Interviewer: What is the target, and where does the binder sit?

Designer: It is a bacterial DUF2958 domain-containing protein. A 94-residue helical minibinder lies across a site of strands and loops that mixes hydrophobic and charged side chains. Every structure and outcome here is a model's prediction, not a laboratory measurement.

Interviewer: The target sequence is: MQLITEEVLKILLANGLKSACDPDHDPYPVIKLFTPDANATWLISEAHPGEPDILFGLCDLGLGFPELGSVRLSEIEAIRGAIGLPVERDIHFKAERPISEYARLALVTRSITV

The starting binder is: MSAEEAFEEAYREVEAIVEEELRRMDEEELEDQDLTEILRLGMRLLIRRGFDIAERLGVPEEEAIERLRGYYERLKAIVEAHRRRRRRRRRRRR

In silico complex, binder last:
Amino acid sequence: MQLITEEVLKILLANGLKSACDPDHDPYPVIKLFTPDANATWLISEAHPGEPDILFGLCDLGLGFPELGSVRLSEIEAIRGAIGLPVERDIHFKAERPISEYARLALVTRSITV
Amino acid sequence: MSAEEAFEEAYREVEAIVEEELRRMDEEELEDQDLTEILRLGMRLLIRRGFDIAERLGVPEEEAIERLRGYYERLKAIVEAHRRRRRRRRRRRR
Repeated sequence: MQLITEEVLKILLANGLKSACDPDHDPYPVIKLFTPDANATWLISEAHPGEPDILFGLCDLGLGFPELGSVRLSEIEAIRGAIGLPVERDIHFKAERPISEYARLALVTRSITV
Repeated sequence: MSAEEAFEEAYREVEAIVEEELRRMDEEELEDQDLTEILRLGMRLLIRRGFDIAERLGVPEEEAIERLRGYYERLKAIVEAHRRRRRRRRRRRR
């Protein structure tokens, strides 16, 4: 299964375009990605309108330093964990807050807990 | 005990832990509980026990990895079935 379908990518690009034009734009995360055999989790809200491989979201590598930032989809797709499993999309994730609120919550707990 | 038996025993022990965590989630009515974290817990335990078994019994690492990938699919199925049961219970109880 694709980590990011064409439908999801369209939503991510729309968010990225609006963020480029509106500094107060604070979208809900669209998808959650995770490593089943490692410690990384991502909540992704945007894709860069000029280069869709560049995603933006809340990144938690399991080191206690969750942070908002850019990450390449191609780099996420290449990750393999302890038994060679690829990154998976949590198909049951439903965002309930804007991405900035998830980032604030993750700072308190030092991890993405959703 | 054979390698196959040792891996299966380790799987069943981890499966029981995962099932207990899922049951506690229902009892405490924790809607924010991250089912991904329960699955990841099970995988951490399986990987640790599986590589320990492989070292003790001389199982090649690649063979241990293939067995553990199969067990991941089984744990993932348990978590997915739990999600479906929770969704059905909420619909019918309303």

What happens with D to Y at binder position 32 and L to K at 68?

Designer: The predicted effect is strongly negative. Loop position 32 has no stable contact either way. In helix 3, K68 rests against target I83 as the leucine does, but binder F51 loses I83 while M43 gains it. A charge beside that hydrophobic residue may be costly, though the edits aren't tested separately.

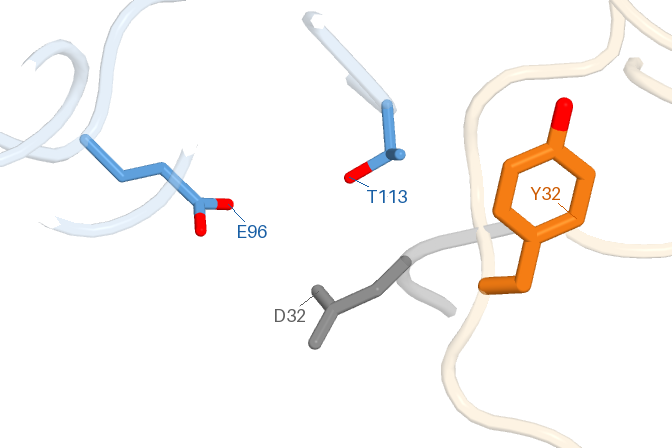
D to Y at position 32 near target E96 and T113, with the old side chain gray, the new one orange and target residues blue. Each close-up shows one of several predicted models, with close polar atoms joined by dashes; the text goes by what most predictions agree on, which may be fewer bonds.

Interviewer: Back on the starting design, what about R to K at position 69 and E to V at 80?

Designer: That is predicted to be neutral, so neither edit stays. K69 leaves target I83, including a backbone hydrogen bond, and lies against target L85. V80 replaces a hydrogen bond to target H92 with packing. Gains and losses elsewhere may help even things out.

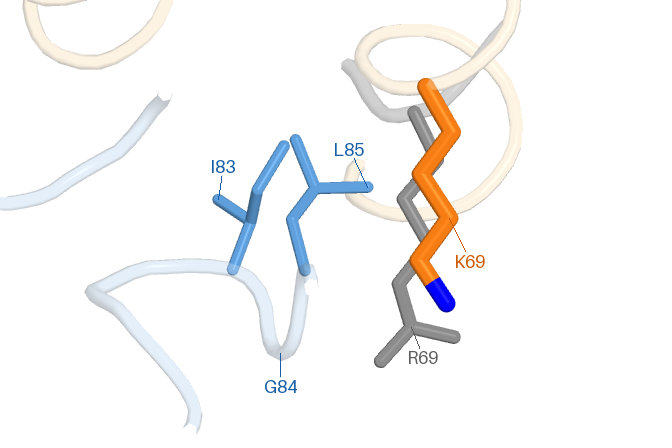
R to K at position 69, with target I83, G84 and L85.

Interviewer: And D to A at position 34 with R to E at 44?

Designer: By the model, this variant is about as likely to bind, and it isn't kept. Binder D34 only grazes target T113, and R44 only grazes target N39. Those contacts disappear at little apparent cost, as does binder E80's hydrogen bond to target H92.

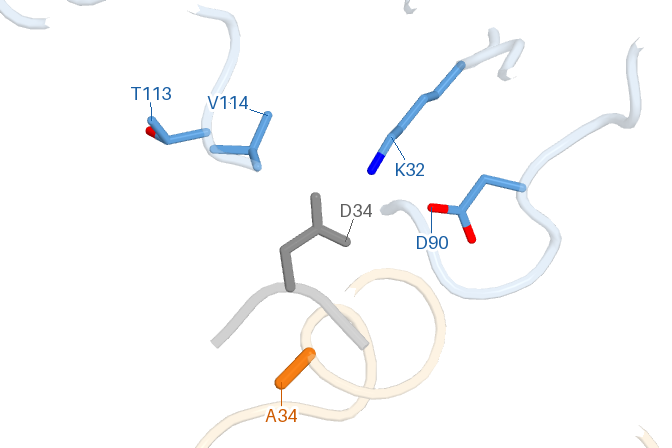
D to A at position 34, with target K32, D90, T113 and V114.

Interviewer: Take T to F at position 36, L to D at 68 and E to K at 80.

Designer: Together they are predicted to be strongly deleterious. The model cannot place the binder reliably, so the new contacts are unknown. Originally T36 meets target K32, F34 and D90, L68 meets target I83, and E80 hydrogen-bonds to target H92. Added bulk or misplaced charge could be responsible.

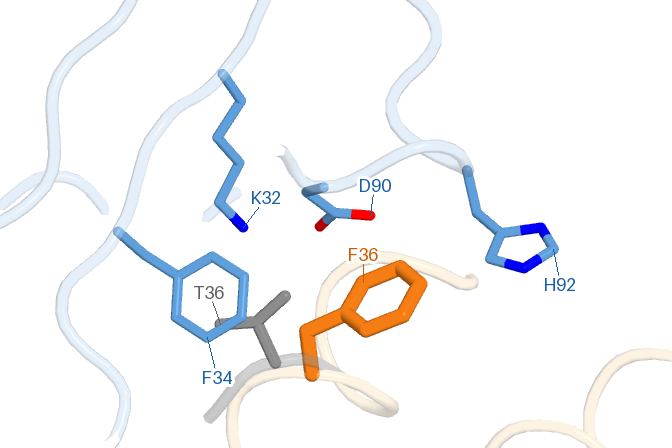
T to F at position 36, overlaid on the earlier pose, with target K32, F34, D90 and H92.

Interviewer: How about T to E at position 36, R to W at 69 and R to Y at 83?

Designer: The predicted effect is negative. E36 forms a salt bridge with target K32 but sits near the like charge of target D90. Y83 stays against target H92 while losing arginine's hydrogen bond to it and its salt bridge to D90. W69 preserves the bond to target I83's backbone, so poorer charge matching around D90 is one plausible cause.

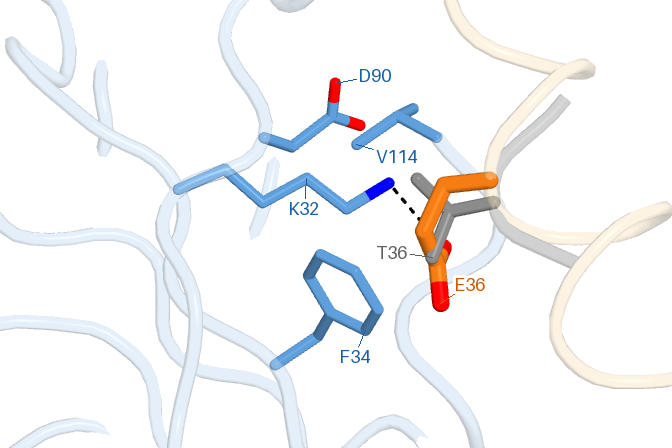
T to E at position 36, with target K32, F34, D90 and V114.

Interviewer: What do R to W at position 44 and I to S at 47 do?

Designer: They make the design much less likely to bind, by the model. In helix 2, I47 fits against target D37, A82 and I83, whereas the small, polar serine only brushes the latter two. W44 finds no lasting partner. Lost hydrophobic packing may explain the drop.

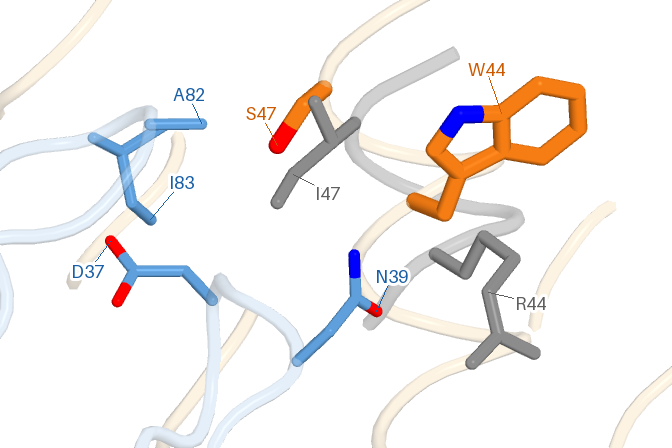
I to S at position 47 and R to W at 44, with target D37, N39, A82 and I83.

Interviewer: And R to F at position 44 with Y to K at 72?

Designer: The predicted effect is strongly negative, and no dependable complex emerges. Binder Y72 lies against target P36, L85 and E88 and hydrogen-bonds to E88. Lysine probably cannot replace that broad ring, although F44 may contribute too.

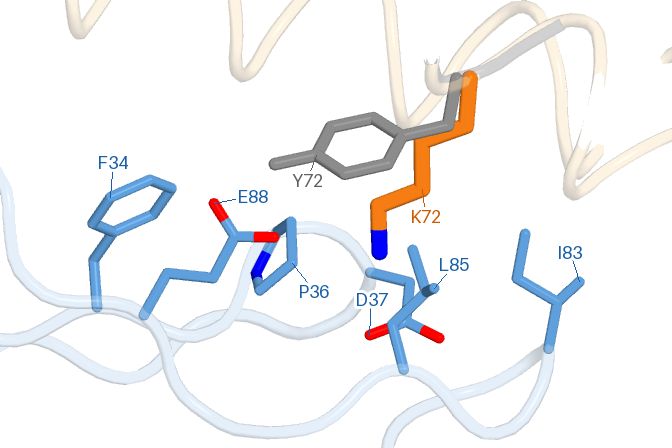
Y to K at position 72, overlaid on the earlier pose, with target residues including P36, L85 and E88.

Interviewer: Suppose it is R to K at position 44 and K to N at 76.

Designer: That is predicted to be deleterious. K44 skims target N39 just as arginine does, but the shorter, uncharged N76 loses the salt bridge to target E88. That loss seems the likelier cause.

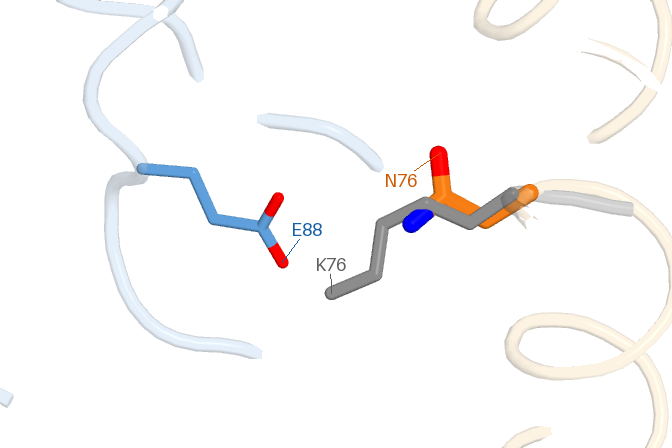
K to N at position 76, with target E88.

Interviewer: What about M to D at position 43 and R to E at 69?

Designer: By the model, this variant is far less likely to bind, and its placement is uncertain. The original M43 lightly touches target P36, I83 and L85, while R69 hydrogen-bonds to I83's backbone. Carboxylates plausibly suit neither that hydrophobic patch nor a backbone carbonyl.

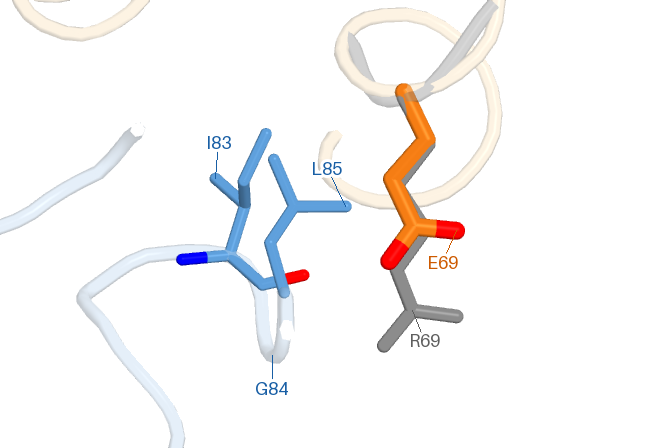
R to E at position 69, overlaid on the earlier pose, with target I83, G84 and L85.

Interviewer: And R to F at position 40 with L to Y at 68?

Designer: The pair is predicted to be strongly deleterious, leaving no trustworthy arrangement. Binder R40 hydrogen-bonds to target T41 and the backbone of target T35 and A40, which a phenylalanine side chain cannot do. Y68 might also crowd target I83.

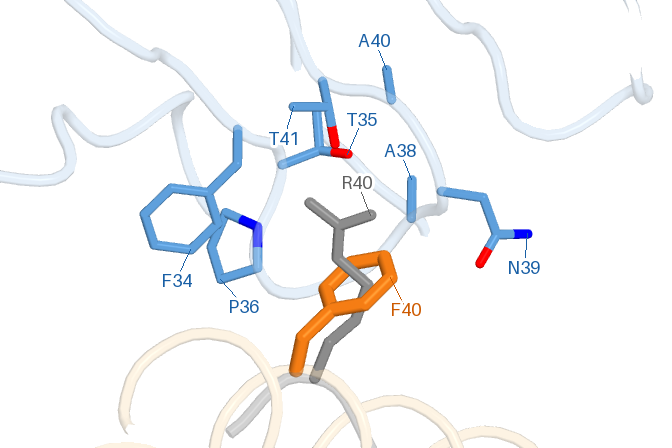
R to F at position 40, with target residues including T35, A40 and T41.

Interviewer: What comes of Q to V at position 33 and I to K at 65?

Designer: The predicted effect is positive, and this becomes the best design so far. Loop position 33 has no persistent contact before or after, and K65 lies against target I83 as isoleucine does, so these contacts don't explain the gain. Elsewhere, binder D34 reaches target T113, R44 hydrogen-bonds to target N39, and R69 meets target L85, though binder R83 loses its hydrogen bond to target H92. The benefit may be indirect.

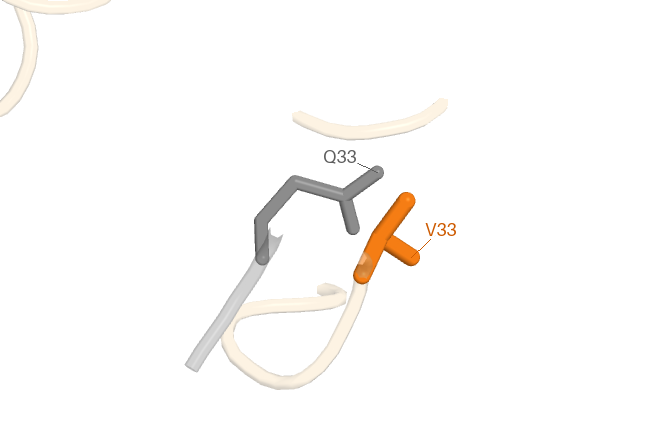
Q to V at position 33, with no target residue close enough to draw.

Interviewer: Building on that, what about K to W at position 65, R to F at 69 and E to P at 80?

Designer: Their predicted effect is strongly negative, with no reliable docking. All three alter helix 3 where it meets target I83, L85 and H92. Phenylalanine cannot supply R69's hydrogen bond, and proline may distort the helix, but the causes can't be separated.

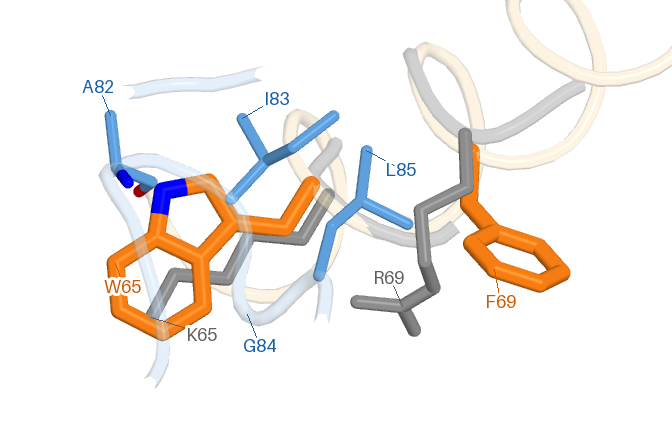
R to F at position 69 and K to W at 65, with target A82, I83, G84 and L85.

Interviewer: Consider E to L at position 37, I to W at 47 and Y to H at 72.

Designer: That variant is much less likely to bind, by the model. Position 37 stays peripheral, and W47 keeps isoleucine's partners. H72 retains target L85 and the hydrogen bond to target E88, but loses packing against P36 and E88. The smaller ring or W47's bulk may matter, though the contacts hardly explain so large a drop.

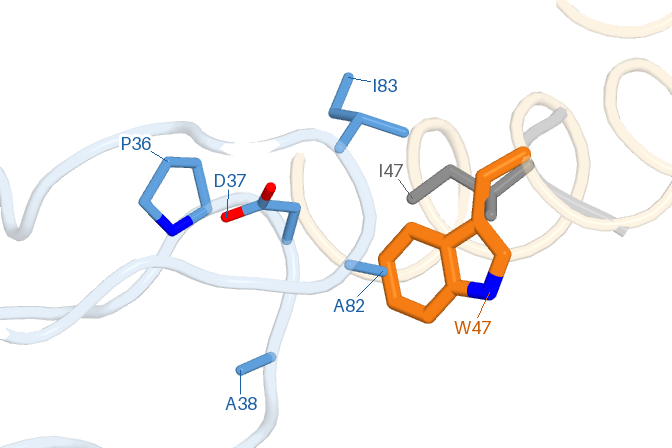
I to W at position 47, with target residues including D37, A82 and I83.

Interviewer: And R to K at position 44 with Y to G at 72?

Designer: This is predicted to be deleterious. K44 maintains the hydrogen bond to target N39, while glycine gives up all of tyrosine's contacts with target P36, L85 and E88. That points toward the missing ring, or a looser helix.

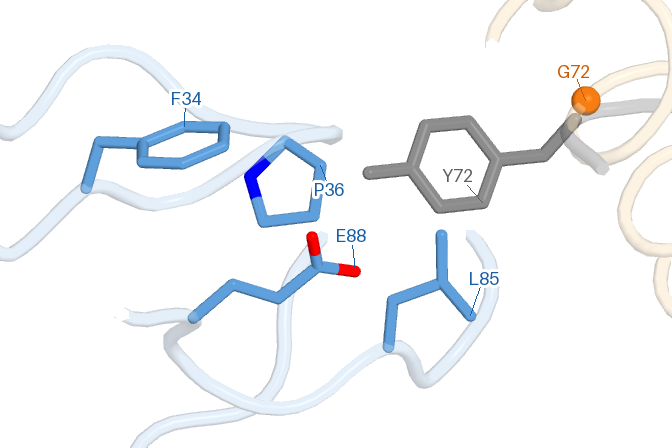
Y to G at position 72, with target F34, P36, L85 and E88.

Interviewer: How about T to I at position 36, I to V at 47 and R to H at 83?

Designer: They are predicted to be beneficial, and all three join the best design so far. I36 stays against target F34 and trades a hydrogen bond to target D90 for packing. V47 keeps only target I83, and H83 still rests on target H92. Binder R44 loses its bond to target N39. A more hydrophobic neighbor may suit F34, but no edit can take sole credit.

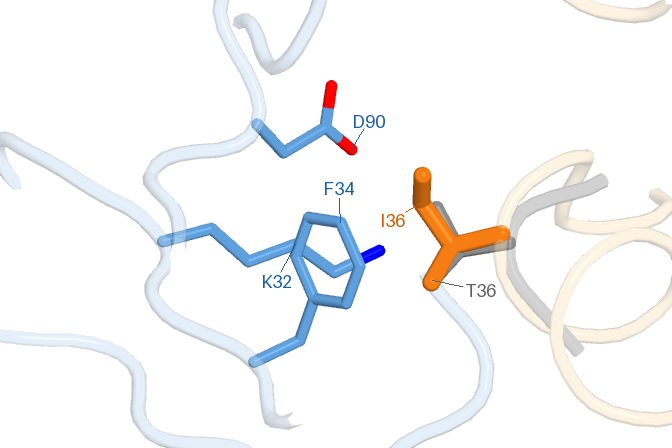
T to I at position 36, with target K32, F34 and D90.

Interviewer: From there, what about E to G at position 13 and A to G at 16?

Designer: The predicted effect is neutral, and they aren't kept. Both sit in helix 1, without sustained target contact before or after.

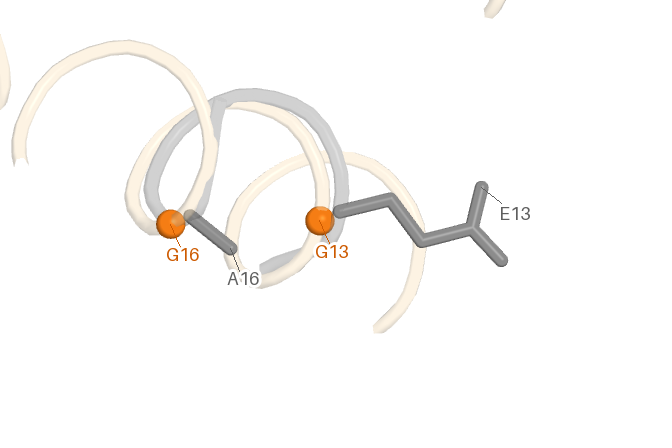
E to G at position 13 and A to G at 16, with no target residue close enough to draw.

Interviewer: And S to T at position 2, L to F at 22 and I to V at 53?

Designer: These are also predicted to be neutral and are left behind. None of the positions engages the target, though binder V47 shifts from target I83 to A82.

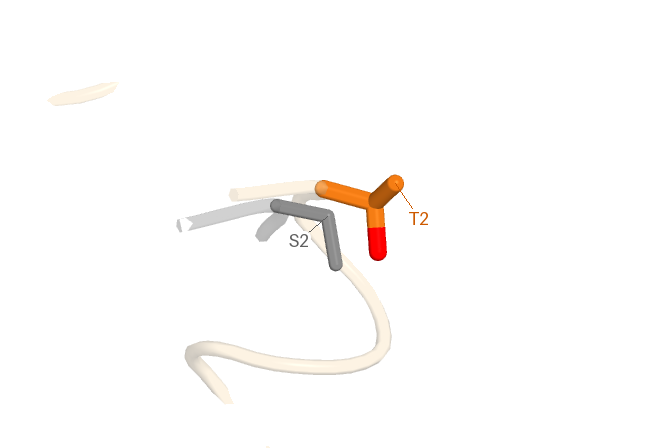
S to T at position 2, with no target residue close enough to draw.

Interviewer: What happens with D to K at position 32, I to M at 36 and R to K at 40?

Designer: The design becomes less likely to bind, by the model. Binder position 32 loses a faint touch on target T113, and M36 keeps isoleucine's partners. K40 still bonds to target T41 but loses target P36 and the backbone of T35 and A40. Lysine's single amine probably cannot span what arginine's branched tip does.

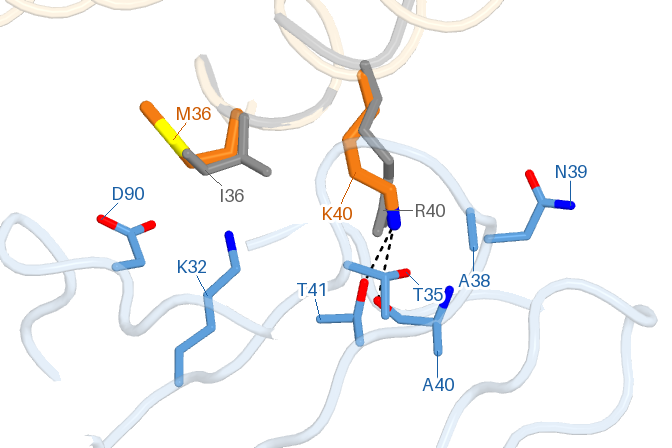
R to K at position 40 and I to M at 36, with target residues including T35, A40, T41 and D90.

Interviewer: And R to A at position 40, K to R at 65 and H to E at 83?

Designer: The predicted effect is strongly negative. Alanine loses all of R40's contacts, and binder D34 loses its salt bridge to target K32. R65 adds a hydrogen bond to target A82's backbone and E83 stays against target H92, but these apparently cannot compensate.

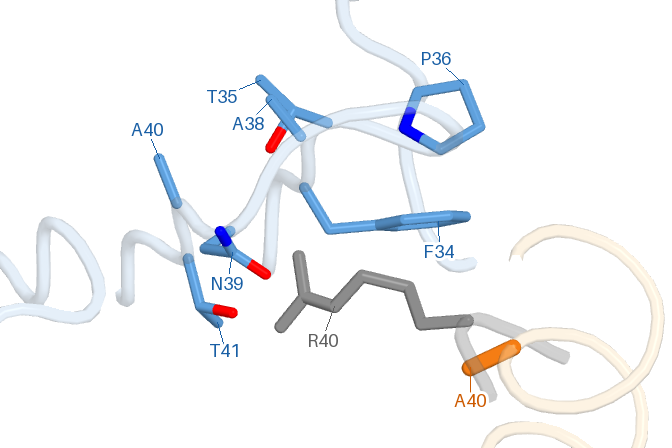
R to A at position 40, with target residues including T35, P36, A40 and T41.

Interviewer: Which design comes out best overall?

Designer: The one carrying Q to V at position 33, T to I at 36, I to V at 47, I to K at 65 and R to H at 83. By the model, it is more likely to bind than the start, and its interface is confidently predicted.

Its sequence is: MSAEEAFEEAYREVEAIVEEELRRMDEEELEDVDLIEILRLGMRLLVRRGFDIAERLGVPEEEAKERLRGYYERLKAIVEAHHRRRRRRRRRRR

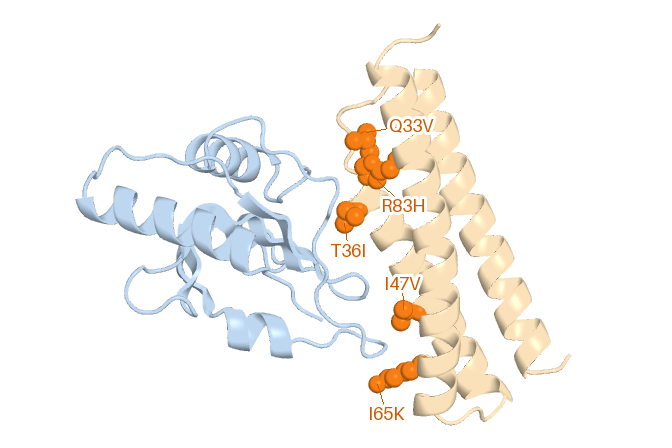
The final complex, with the target pale blue, the binder pale orange and side chains that differ from the start as orange spheres.

Interviewer: So what does this target want from a binder?

Designer: The predictions favor an interface carried by helices 2 and 3. Binder M43, V47, F51 and L68, together with K65 and R69, surround target I83, while hydrophobic I36 and L39 cover target F34. They also favor arginine at 40 to bond with target T35, A40 and T41, tyrosine at 72 against target P36, L85 and E88, and lysine at 76 to pair with E88. Binder E80 and H83 meet target H92.

The predictions disfavor variants that replace binder R40, Y72 or K76, put charge at 43 or 68, or place serine or tryptophan at 47, while the helix 1 positions tried appear tolerant. Because every variant combines edits, these preferences remain inferences.